Interviewer: The target is 4-hydroxythreonine-4-phosphate dehydrogenase 2 from Enterobacterales, possibly just one domain: MANNTIAVTMGDPAGIGPEIIIKALSEGELAGTPAVVVGCLQTLQRIQALEIVPKVELRPILNVSEARFAPGIINVIDEPLEDPAALTPGKVQAQAGDLAYRCVKRATELAMAGEVMAIRHGAAE

The starting design is a 65-residue minibinder: MEKFVRVSMNYEEMDSFTKKIFKLAKDAKEFDRLFSNGISNIVYDRKTGKFIGDLSKRALEIFKQ

Where do they meet?

Designer: The binder's first helix lies along a target helix bearing Tyr101, Val104 and Lys105. Its second helix reaches the target loops around Asp12 and His121, while a later stretch bonds backbone to backbone with target Met117 and Ile119. All structures and outcomes here come from comparing computed interfaces, not from measurement.

Interviewer: What happens in the first trial, with binder changes Asp32→Ser and Ile42→Asp?

Designer: The result is a far poorer predicted binder. Asp32, in the second helix, originally hydrogen-bonds to target His121 and the backbone of target Asp12, while loop residue Ile42 pairs its backbone with target Ile119. The variant has no reliable placement, so its contacts are unknown.

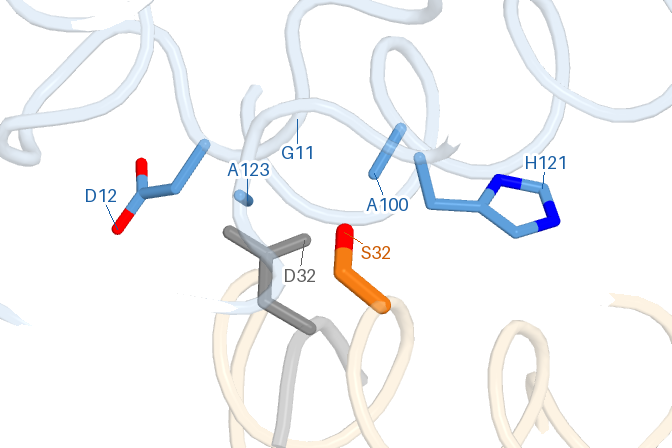
Asp32→Ser near target Asp12 and His121, with the old side chain gray, the new one orange and target residues blue. The close-ups each come from a single predicted structure, whose polar contacts are dashed; some don't hold up in repeat predictions, and the text doesn't count them.

Interviewer: And Asp32→Lys with Ile42→Trp?

Designer: The calculation strongly disfavors them. Lysine might seem a better neighbor for the negative target Asp12, but no dependable complex emerges, and either change could be responsible.

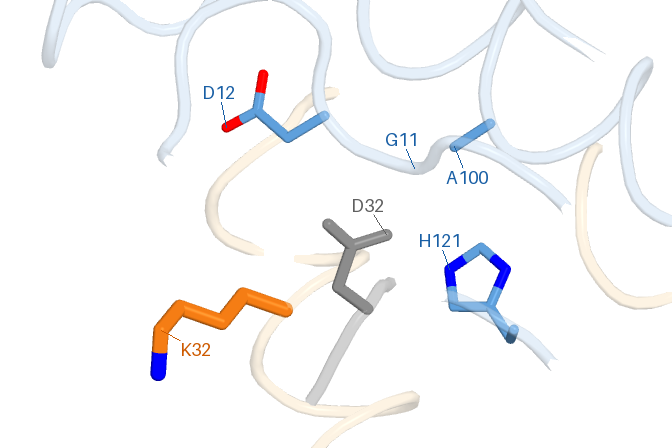
Asp32→Lys laid onto the earlier pose, near target Asp12 and His121.

Interviewer: What about Tyr11→Phe, Met14→Gln and Ser36→Leu?

Designer: Together they are predicted to be harmful. In the first helix, Tyr11 hydrogen-bonds to target Lys105 and Met14 grazes target Val104; in the second, Ser36 bonds to the backbone of target His121. Removing the tyrosine and serine hydroxyls may matter, but the new arrangement is too uncertain to tell.

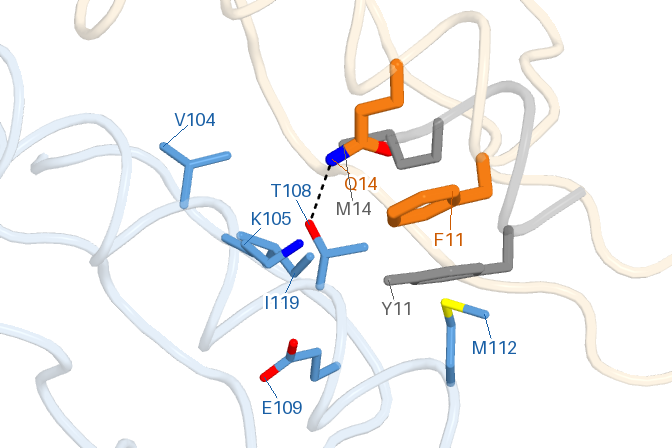
Tyr11→Phe and Met14→Gln near target Val104, Lys105 and Thr108.

Interviewer: How do Tyr11→Gln and Asp15→Glu fare?

Designer: The modelled interaction gets stronger, and this becomes the baseline for further changes. The binder shifts, with Gln11 hydrogen-bonding to target Thr108. One helical turn along, Glu15 exchanges aspartate's salt bridge to target Lys105 for a hydrogen bond to target Tyr101. These new polar contacts may share the credit.

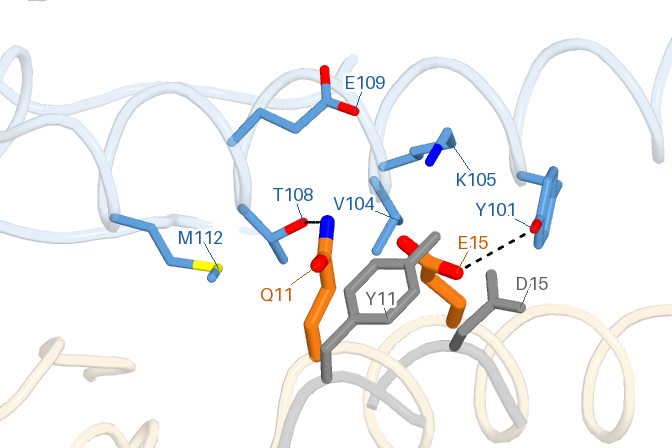
Tyr11→Gln and Asp15→Glu near target Tyr101, Lys105 and Thr108, with the old binder laid onto the new pose.

Interviewer: What do Ala25→Thr and Ser36→Trp do?

Designer: They are computed to be very unfavorable. Loop position 25 loses its faint contact with target Val92. Where serine only skimmed the surface, Trp36 reaches target Ile16, Gly17 and Ile20, but binder Gln11 loses its hydrogen bond. Accommodating the large ring may disturb the fit elsewhere.

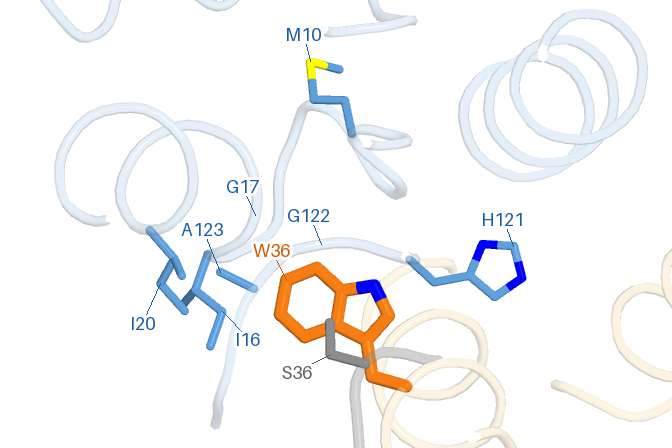
Ser36→Trp among target Ile16, Gly17, Ile20 and His121.

Interviewer: And Gln11→Lys with Tyr44→Phe?

Designer: That is a poorer predicted binder than the baseline. Lys11 still touches target Met112 but lacks the bond to target Thr108. Phe44, in the second strand, retains tyrosine's packing and gains a backbone bond to target Met117. The binder shifts and Glu15 leaves target Tyr101, so the cost may lie along the first helix.

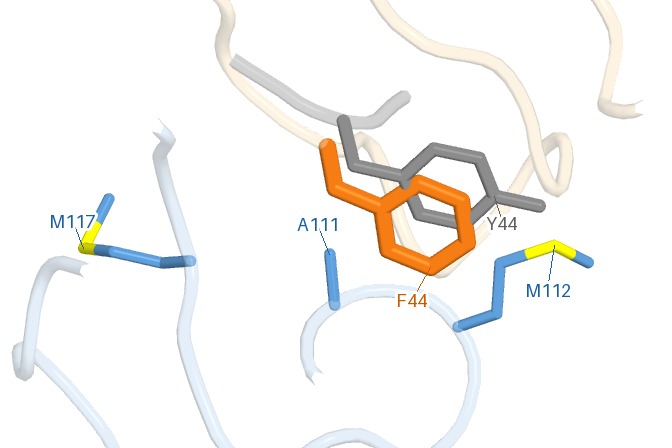
Tyr44→Phe beside target Ala111, Met112 and Met117.

Interviewer: What comes of Phe22→Ile and Ile39→Leu?

Designer: The modelled interaction gets weaker. In the first helix, Phe22 rests against target Val92, Gln93 and Gly97, whereas isoleucine meets Gly97 and Tyr101. Loop residue Ile39 lies against target His121, which leucine only brushes. Shape may matter here, since both positions stay hydrophobic.

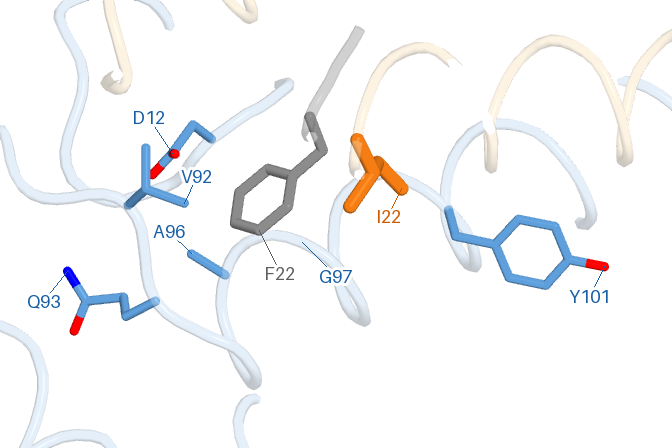
Phe22→Ile near target Val92, Gln93, Gly97 and Tyr101.

Interviewer: How about Thr18→Leu with Phe22→Lys?

Designer: The pair is disfavored by the calculation. First-helix position 18 keeps target Val104 and trades Ala100 for Tyr101, while Lys22 forms a salt bridge with target Asp98. However, the binder moves and the Gln11 and Glu15 hydrogen bonds disappear, perhaps outweighing that charge pair.

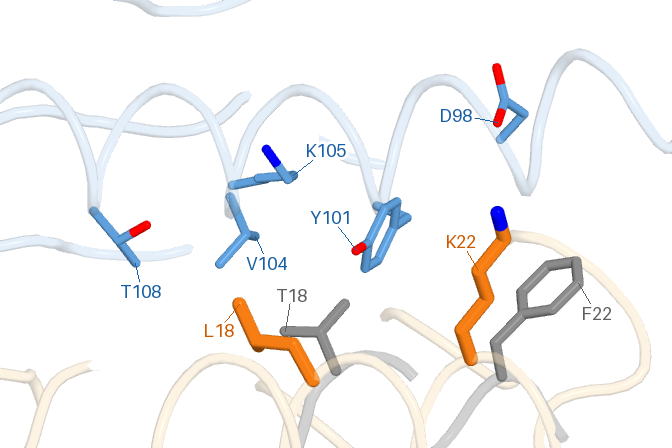
Phe22→Lys and Thr18→Leu near target Asp98, Tyr101 and Val104, with the old binder laid onto the new pose.

Interviewer: And Gln11→Trp with Ser36→His?

Designer: These are predicted to be very harmful. Rings replace the glutamine bonded to target Thr108 and the small serine near target His121. Crowding is plausible, but there is no trustworthy placement to confirm it.

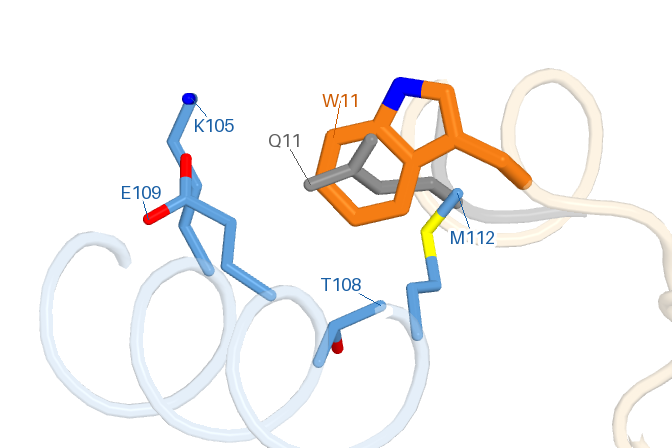
Gln11→Trp near target Lys105, Thr108 and Met112.

Interviewer: What follows from Ala28→Ser and Asp32→Ile?

Designer: A much poorer predicted binder. In the baseline, second-helix residues Ala28 and Asp32 hydrogen-bond to the target backbone at Gly90 and Ile16, respectively. An isoleucine side chain cannot make such a bond, though the variant's own contacts are unresolved.

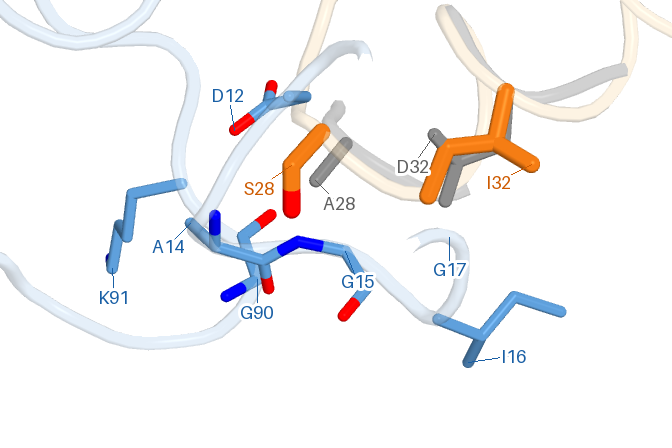
Ala28→Ser and Asp32→Ile laid onto the earlier pose, near target Asp12, Ile16 and Gly90.

Interviewer: What about Ser36→Thr with Tyr44→Phe?

Designer: They are computed to be unfavorable. Thr36, like serine, hardly reaches the target, and Phe44 keeps its packing against target Ala111 and Met112 while adding the Met117 backbone bond. Those local contacts don't explain the result, but binder Gln11 and Glu15 again lose their hydrogen bonds.

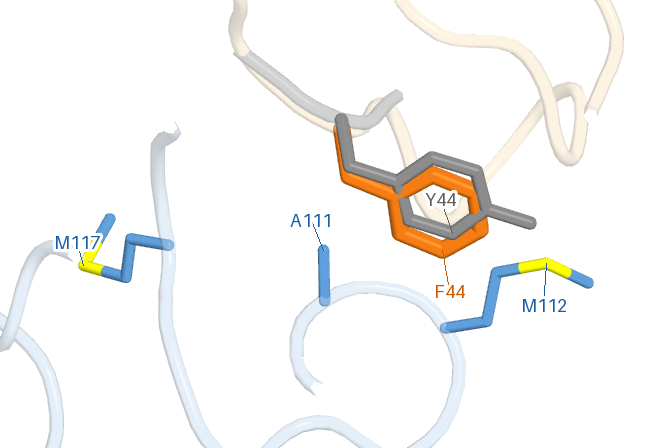
Tyr44→Phe with target Ala111, Met112 and Met117.

Interviewer: And Ala28→Glu with Ser36→Thr?

Designer: The modelled interaction gets much weaker. Thr36 touches target Ala124, while Glu28 gives up alanine's contacts with target Ala14 and Gly90 and brings a negative charge close to target Asp12. Repulsion probably contributes.

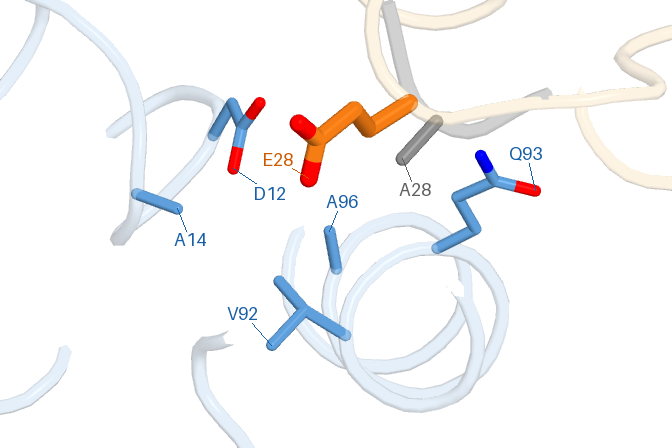
Ala28→Glu near target Asp12 and Ala14, with the old binder laid onto the new pose.

Interviewer: How does the trial of Asp27→Asn and Ile42→Ala turn out?

Designer: It is heavily disfavored by the calculation. The binder shifts, and loop residue 27 settles closer to target Val92. Ala42 preserves the backbone bond to target Ile119 but loses isoleucine's packing against that residue and His121, suggesting that the side chain matters too.

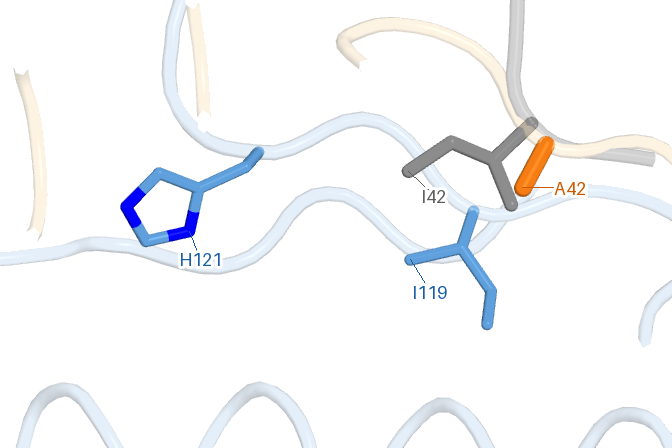
Ile42→Ala beside target Ile119 and His121.

Interviewer: What about Glu15→Asp with Phe22→Lys?

Designer: This is a far better predicted binder and the new baseline. In a shifted pose, Asp15 keeps the hydrogen bond to target Tyr101 and restores the salt bridge with target Lys105. Lys22 leaves phenylalanine's patch around target Val92 to lie against Tyr101, whose ring can suit lysine's long hydrocarbon stem. The same lysine was disfavored alongside Leu18 and Glu15, so its value may depend on its neighbors.

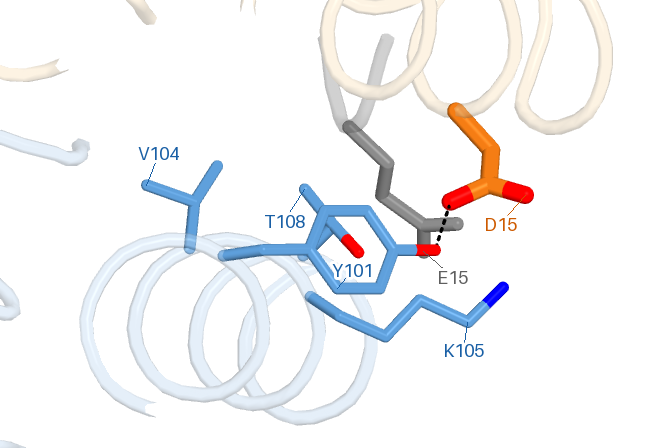
Glu15→Asp near target Tyr101 and Lys105.

Interviewer: And Asp15→Ile, Lys29→Gly and Tyr44→Pro?

Designer: The set is predicted to be severely harmful. Second-helix position 29 goes from grazing target Asp12 to bonding with it through the backbone, but Ile15 loses aspartate's hydrogen bond and salt bridge. Pro44 loses the packing on target Ala111 and Met112 and the bond to Met117, plausibly because proline has neither an aromatic ring nor a backbone amide hydrogen.

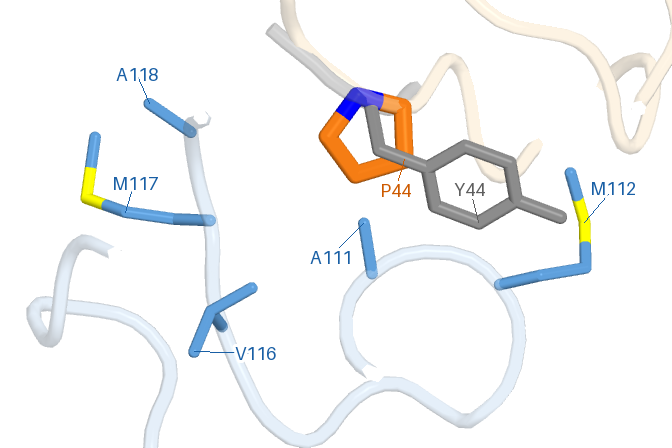
Tyr44→Pro near target Ala111, Met112 and Met117.

Interviewer: What do Ala28→Gly and Phe35→Met give?

Designer: A weaker modelled interaction. Glycine loosens alanine's contact with target Asp12 and Ala96. Met35, in the second helix, still meets target Val104 and His121, though a flexible chain may fill that space less well than a ring.

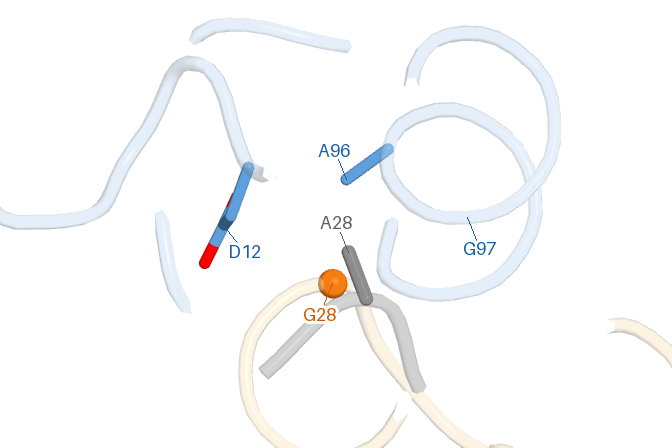
Ala28→Gly beside target Asp12, Ala96 and Gly97.

Interviewer: And Lys19→Glu with Phe35→Met?

Designer: This pair is also computed to be unfavorable. Glu19, in the first helix, hydrogen-bonds to target Tyr101, where lysine simply rested, while binder Asp15 loses its bond to that tyrosine. Met35 keeps phenylalanine's partners, but in both methionine trials binder Ile42 loses its packing against target Ile119.

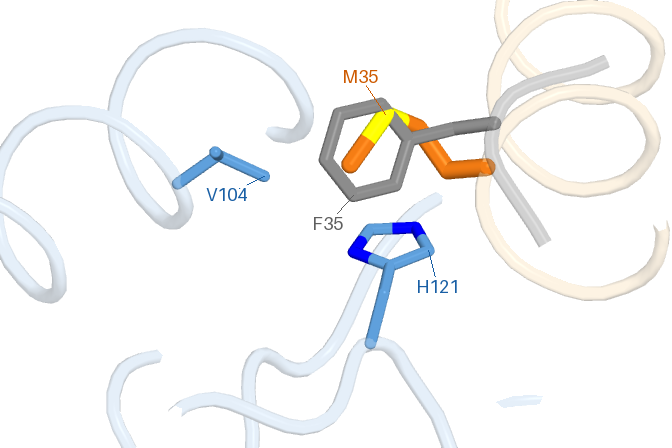
Phe35→Met beside target Val104 and His121.

Interviewer: What about Lys19→Glu, Ala28→Gly and Ser36→Gly?

Designer: They are favored by the calculation and join the baseline. Glu19 stays against target Tyr101, Gly28 sits more loosely by target Asp12 than alanine, and Gly36, like serine, only skims target His121. Elsewhere, binder Asp15 loses its Tyr101 hydrogen bond, but Lys22 gains a salt bridge to target Asp98, Lys29 a backbone bond to target Asp12, and Phe31 contact with target Tyr101. The glycines may let the second helix settle. Glu19 and Gly28 were each disfavored alongside Met35, which casts suspicion on methionine, although Gly36 could also make the difference.

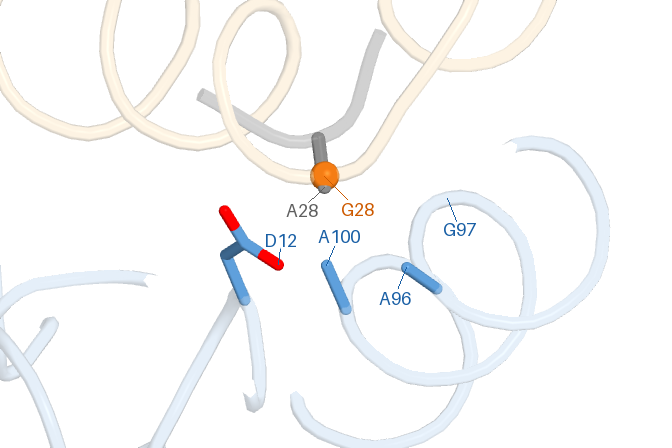
Ala28→Gly near target Asp12, Ala96, Gly97 and Ala100.

Interviewer: Which design is best overall?

Designer: That one, a far better predicted binder than the start, with a confidently modelled interface. It carries Tyr11→Gln, Lys19→Glu, Phe22→Lys, Ala28→Gly and Ser36→Gly: MEKFVRVSMNQEEMDSFTEKIKKLAKDGKEFDRLFGNGISNIVYDRKTGKFIGDLSKRALEIFKQ

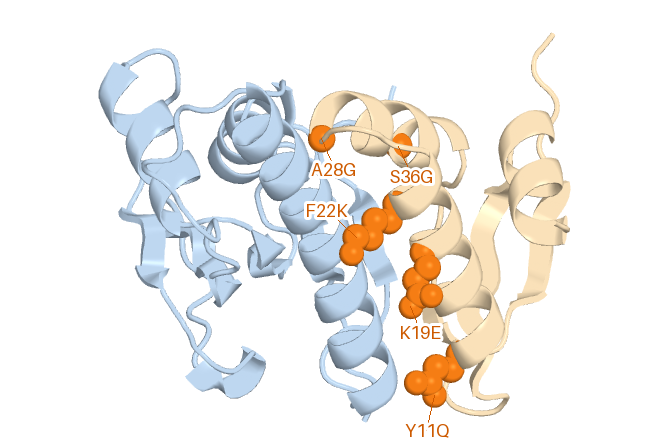
The final complex, with the target pale blue, the binder pale orange and side chains that differ from the start as orange spheres.

Interviewer: So what does this target want from a binder?

Designer: No change appears alone, so individual preferences are inferences. Along the binder's first helix, the predictions favor complementary charges: Asp15 facing target Lys105, and Lys22 facing target Asp98. Thr18 and Glu19 flank target Tyr101, and Gln11 lies against target Met112.

They also favor hydrophobic packing, with binder Phe31 and Phe35 over target Val104 and His121, and binder Tyr44 and Phe51 over target Ala111 and Met112. Binder Ile42 offers target Ile119 both a nonpolar side chain and a backbone bond, and Tyr44 pairs its backbone with target Met117. Near the target loops, the favored combination keeps Asp32 for hydrogen bonding, despite the like charge of target Asp12, with glycines at 28 and 36.

The predictions argue against replacing Asp32 or Ile42, putting anything larger than alanine at 28 or serine at 36, and using isoleucine at 15, methionine at 35, or proline or phenylalanine at 44.